# Side-chain changes in a nanobody against IscA

A proline, just past a short loop on the target, lay among the aromatic side chains of a nanobody in the modelled starting complex. The target was IscA, an iron-binding protein of Fe-S cluster assembly from the Terrabacteria group. Every structure and every statement about binding here came from computational prediction, and none from measurement.

Target sequence: MIEVTPDAKELFQSVEHPEGTVLRLDPVLDQETGQTQVGIAAGEPKADDQVIEHAGESLLHIAAPVSEALDGATINVVDTPEGPAIGIAPPETGPSENGPGGQG

Starting nanobody: QVQLQESGGGLVQAGGSLRLSCAASGYLDGIIAMAWYRQAPGKEREFVAAIWVTGRTFYADSVKGRFTISRDNAKNTVYLQMNSLKPEDTAVYYCAARAFGRVGQETYWGQGTQVTVSS

Residues are numbered sequentially along each chain, without an antibody numbering scheme. The proline, target P84, touched W52 and F58 of the binder's CDR2. CDR1 lay beside target residues 16–18, while CDR3 reached a hydrophobic patch around target I40. Each round mutated the binder and compared the result with the parent, meaning the best design up to that point.

Round 1. F100L was expected to leave affinity about unchanged. Binder F100 had packed against target F12, V15, L23 and I40, whereas leucine reached only V15 and I40. A smaller hydrophobic side chain apparently sufficed, but the parent was kept.

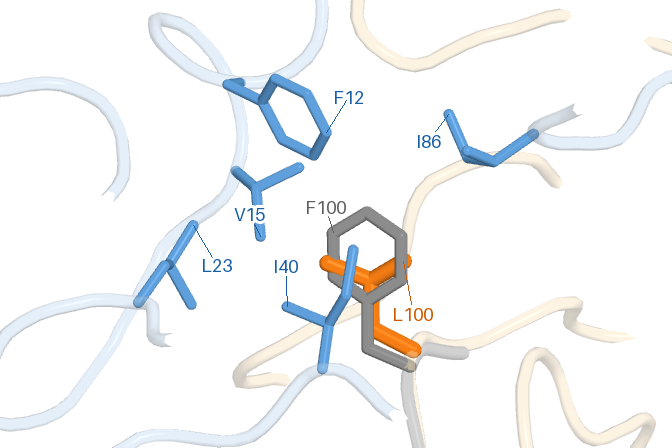
F100L is shown with the old side chain in gray, the new one in orange, and target F12, V15, L23, I40 and I86 in blue. Throughout, dashed lines are the polar contacts of just the one model drawn; some don't hold up in repeat predictions, and the text doesn't count them.

Round 2. R98P was expected to reduce affinity sharply and was dropped. In CDR3, R98 had hydrogen-bonded to the backbone of target E82 and P84, and the mutant could not be placed reliably on the target. Proline cannot donate such bonds and restricts its own backbone, so it may have distorted the loop.

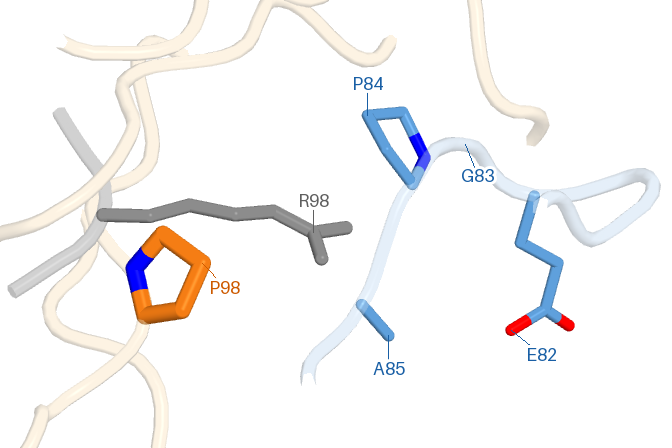
R98P is shown beside target E82, G83, P84 and A85.

Round 3. F58L/R102Y/Q105E was expected to enhance affinity greatly, and this variant became the parent. Where binder F58 had touched target P84, leucine also reached D79 and G83. In CDR3, R102 had only grazed the target, but tyrosine packed against its V28 and A41. Binder E105 replaced a marginal glutamine contact with packing and a hydrogen bond to the backbone of target I86. Binder I32, A33 and F47 gained contacts too, suggesting a closer overall fit, although this round could not apportion the credit.

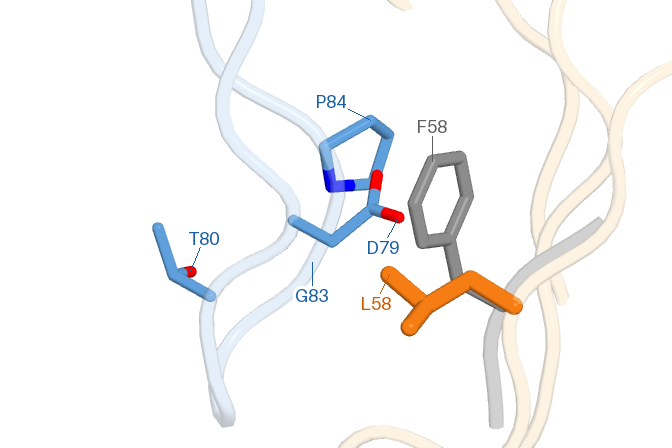
F58L is shown with target D79, T80, G83 and P84.

Round 4. With D29L/G30R/Y102H, a large reduction in affinity was expected, and the parent stood. Binder D29 had rested against target E16, H17 and P18 despite sharing the charge of E16, and binder G30 had formed a backbone hydrogen bond with that glutamate. The mutant had no dependable pose. Any relief of repulsion was perhaps outweighed by disturbing CDR1 or losing the packing of binder Y102.

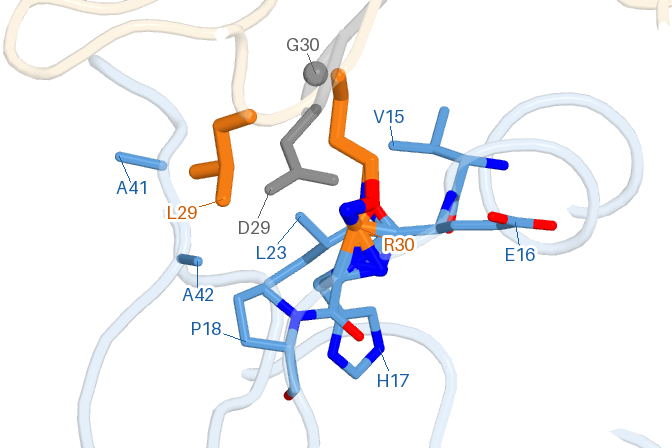
D29L and G30R are shown near target V15, E16, H17 and P18.

Round 5. I31T/W52R was expected to reduce affinity and was not kept. Binder position 31 only brushed target V15 with either residue. Binder W52 had covered target L11, V77, P84, A85 and I86 and hydrogen-bonded to D79. Arginine formed salt bridges with target D7 and D79 but packed against only V77 and P84, while binder I32 and A33 each lost a contact. The new charge pairs probably could not replace the broad indole surface.

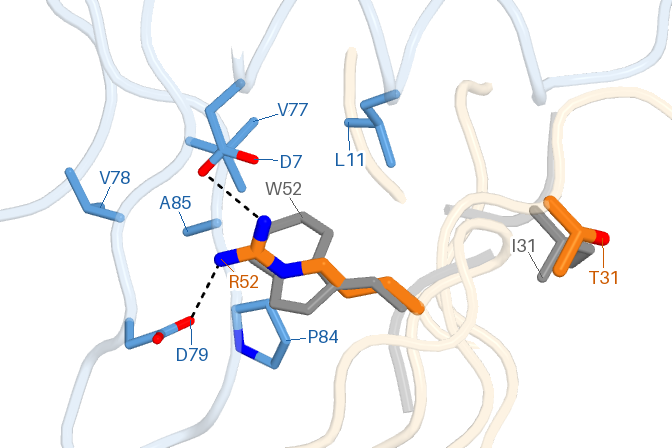
W52R and I31T are shown with target D7, L11, V77, D79 and P84.

Round 6. L58N was expected to reduce affinity greatly, so leucine stayed. It had packed against target D79, G83 and P84, whereas asparagine scarcely reached G83. Binder I32, A50 and W52 also lost contacts, though Y37 gained one. Since the two side chains are similar in size, the result suggested a need for nonpolar surface here.

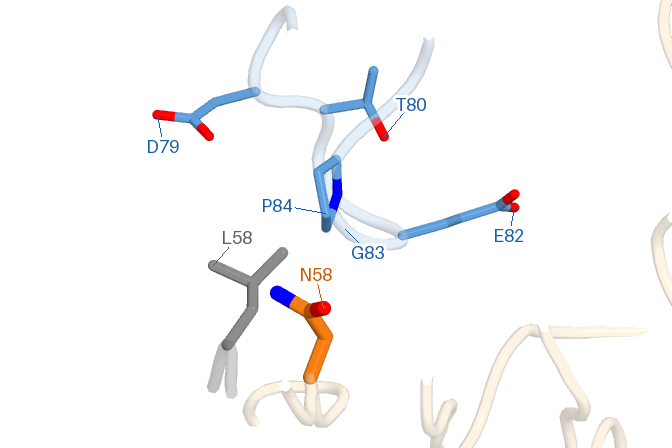
L58N is shown beside target D79, G83 and P84.

Round 7. For A50T/E105S, the expectation was much reduced affinity, and neither mutation was retained. Binder A50 had touched target P84, binder E105 had bonded to the backbone of target I86, and the variant gave no reliable complex. Threonine may have crowded the proline, or serine may have been too short to keep the bond.

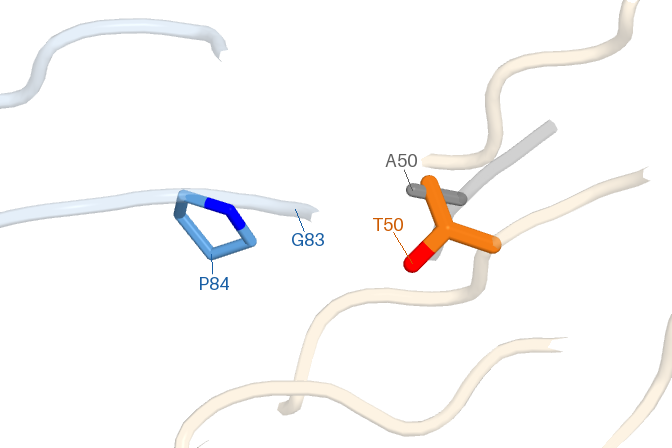
A50T is shown next to target G83 and P84.

Round 8. G30P/L58H/F100W was expected to reduce affinity severely and was set aside. Its placement was uncertain, leaving only the parent's contacts as clues. Proline could have upset the backbone bond to target E16, histidine brought polarity beside target P84, and tryptophan may have been too bulky for target F12, V15 and I40.

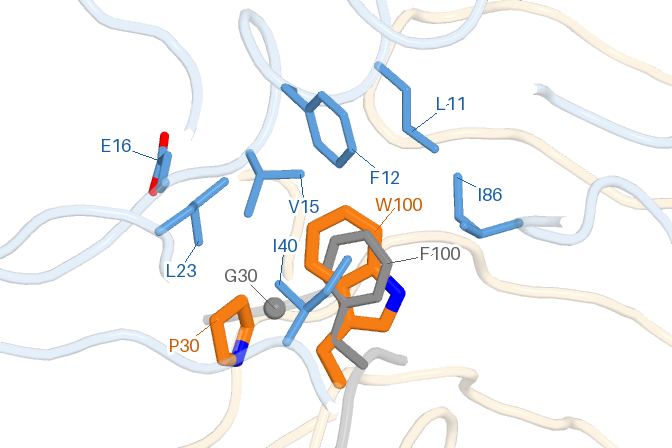
F100W and G30P are shown with target F12, V15, E16 and I40.

Round 9. A steep reduction in affinity was expected from R56Y/F100M/G101R, leaving the parent in place. No trustworthy pose emerged. Tyrosine removed the charge that had paired binder R56 with target D79, and methionine replaced a ring in the hydrophobic patch. Arginine added bulk where binder G101 had skimmed target G39 and I40. Any of these could have contributed.

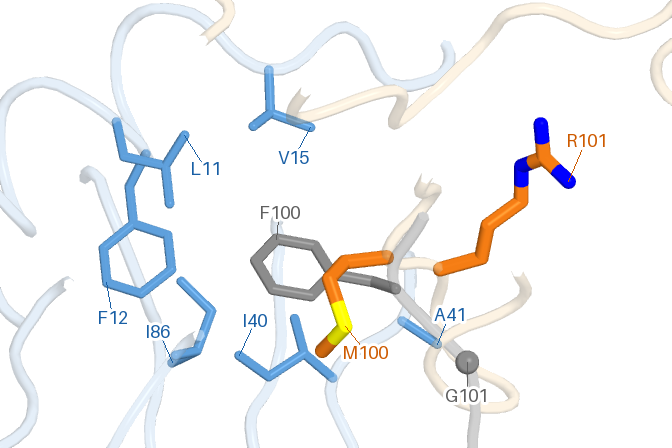
F100M and G101R are laid onto the parent's pose, near target F12, V15, I40 and A41.

Round 10. V53Y/R56V was expected to reduce affinity substantially and was discarded. Binder V53 had rested on S14 in the target helix, where tyrosine might not fit, and valine at 56 could not maintain the salt bridge to target D79. The variant could not be positioned with confidence, and the two effects remained unseparated.

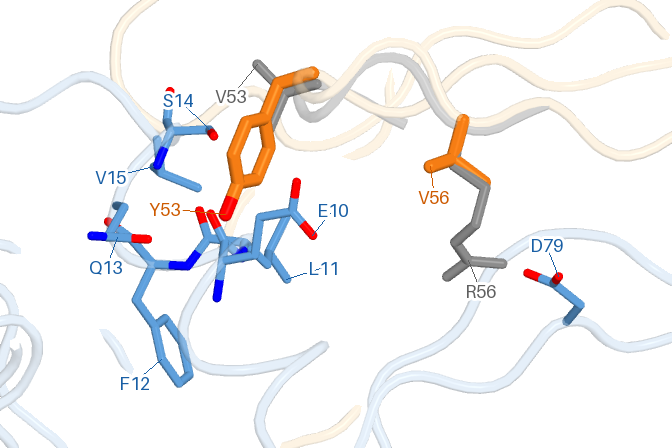
V53Y and R56V are laid onto the parent's pose, with target E10, L11, S14 and D79.

Round 11. R98W was expected to make little difference to affinity, so arginine remained. Tryptophan exchanged a hydrogen bond to the backbone of target P84 for packing against P84, A85 and I86, while binder Y102 lost contact with target A41. Packing apparently could substitute for the bond, which suggested that proline in round 2 had done more than remove a donor.

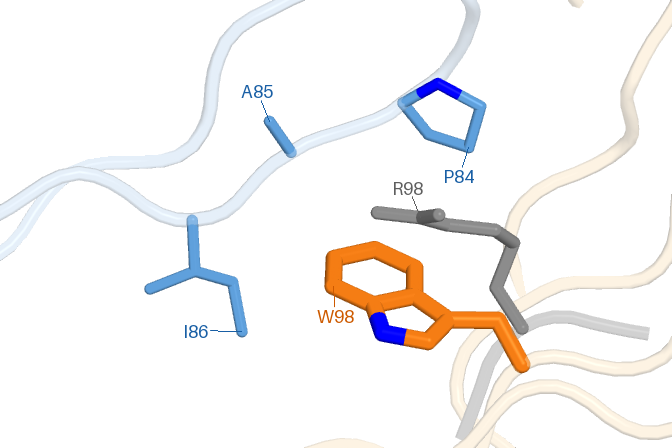
R98W is shown against target P84, A85 and I86.

Round 12. Y102R, a return to the starting residue, left expected affinity about the same, and the parent was retained. Tyrosine had packed against target V28 and A41, whereas arginine only grazed A41. That packing seemed dispensable, so the gain in round 3 probably came from F58L, Q105E or both.

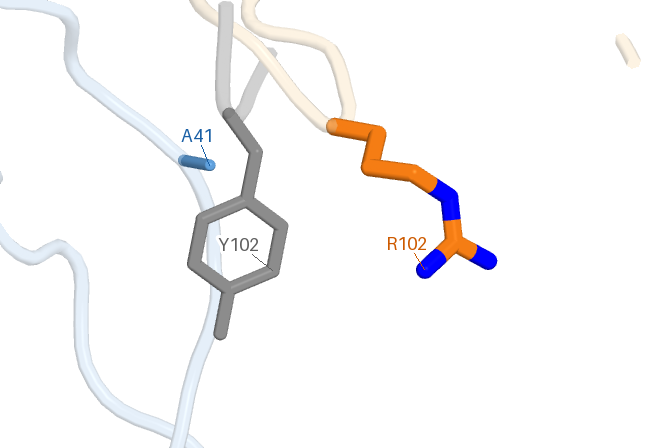
Y102R is shown near target A41, with the parent laid onto the new pose.

Round 13. A50V/L58F/E105D was expected to reduce affinity markedly and was not carried forward. The model offered no convincing arrangement. Two binder side chains beside target P84 had grown, and the one bonded to target I86 had shortened by a carbon. Crowding and lost reach were both plausible causes.

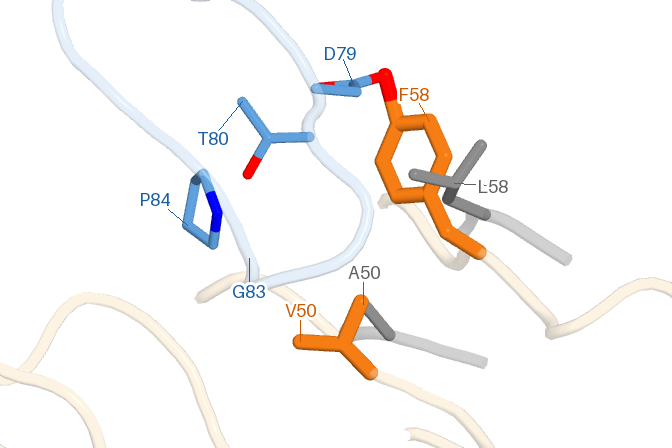
L58F and A50V are shown with target D79, T80, G83 and P84.

Round 14. F100L, made on the current parent, was expected to enhance affinity and was adopted. Phenylalanine had touched target F12, V15 and I40, while leucine settled against L23 and I40. Binder V103 gained a backbone hydrogen bond with target V38, although binder Y102 lost target A41. The smaller residue may have let CDR3 sit differently along the target strand. The same mutation had been neutral in round 1, so its predicted value depended on the surrounding sequence.

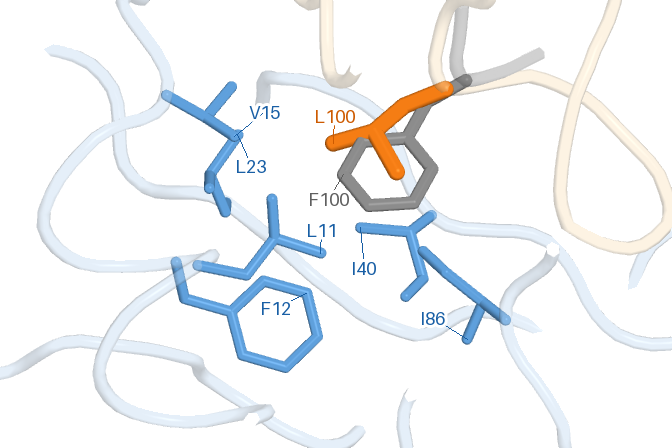
F100L is shown among target F12, V15, L23 and I40.

Round 15. Y102R/V103Y was expected to enhance affinity, giving a new parent. Packing against target V28 passed from binder position 102 to the new Y103, and R102 made only glancing contacts. The backbone bond to target V38 disappeared, while binder E105 gained packing against target I86. The neutral result of round 12 pointed toward V103Y as the cause, though it was not tested alone.

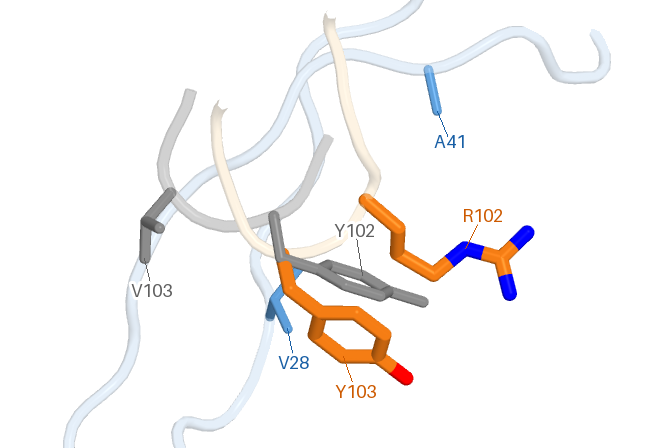
V103Y and Y102R are shown with target V28 and A41, the parent being laid onto the new pose.

Round 16. L100Y was expected to reduce affinity strongly, and leucine was kept. Both residues packed against target L23 and I40, so the local contacts did not explain the result. Elsewhere, binder I32 lost target L11 and I86, and binder A33 lost target P84, despite new contacts for binder I32, W52 and G101. The longer, hydroxyl-bearing side chain may have shifted the whole interface.

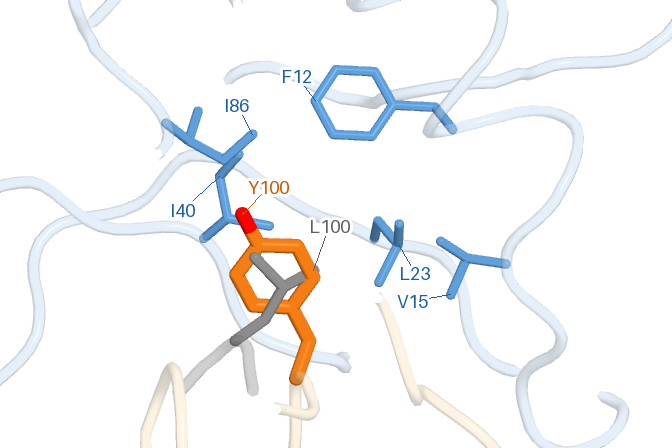
L100Y is shown with target F12, V15, L23, I40 and I86.

The best design overall came from round 15. It carried F58L/F100L/V103Y/Q105E relative to the start, had a confidently modelled interface, and was expected to have greatly enhanced affinity.

Final nanobody: QVQLQESGGGLVQAGGSLRLSCAASGYLDGIIAMAWYRQAPGKEREFVAAIWVTGRTLYADSVKGRFTISRDNAKNTVYLQMNSLKPEDTAVYYCAARALGRYGEETYWGQGTQVTVSS

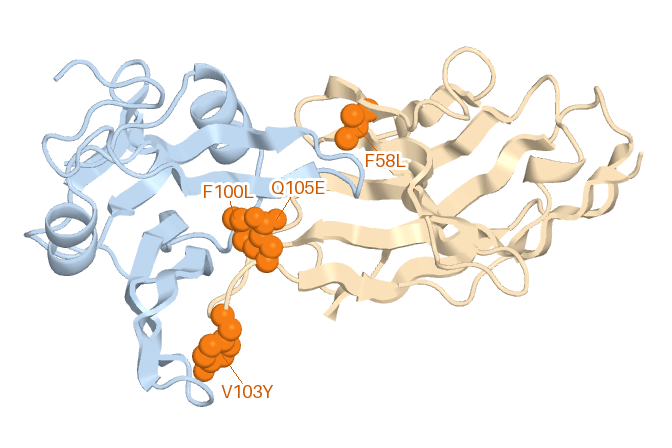
The final complex is shown with the target in pale blue, the binder in pale orange, and side chains that differ from the start as orange spheres.

The predictions favored a binder that enclosed target P84 and its neighbors with closely fitting, largely nonpolar side chains: small A33 and A50, broad W52, and L58. Binder position 98 accepted either a hydrogen-bonding arginine or a packing tryptophan. Elsewhere in CDR3, the favored combination placed leucine at 100 against target L23 and I40, tyrosine at 103 against target V28, and glutamate at 105 within reach of the target I86 backbone. Position 102 tolerated arginine or tyrosine.

The favored design also kept the salt bridge from binder R56 to target D79 and the backbone bonds of binder G30 and G101, although these positions were changed only alongside others. The clearest things to avoid in the binder were proline at 98, polar asparagine at 58 and tyrosine at 100. With less certainty, the predictions also argued against trading the wide packing surface of W52 for extra salt bridges.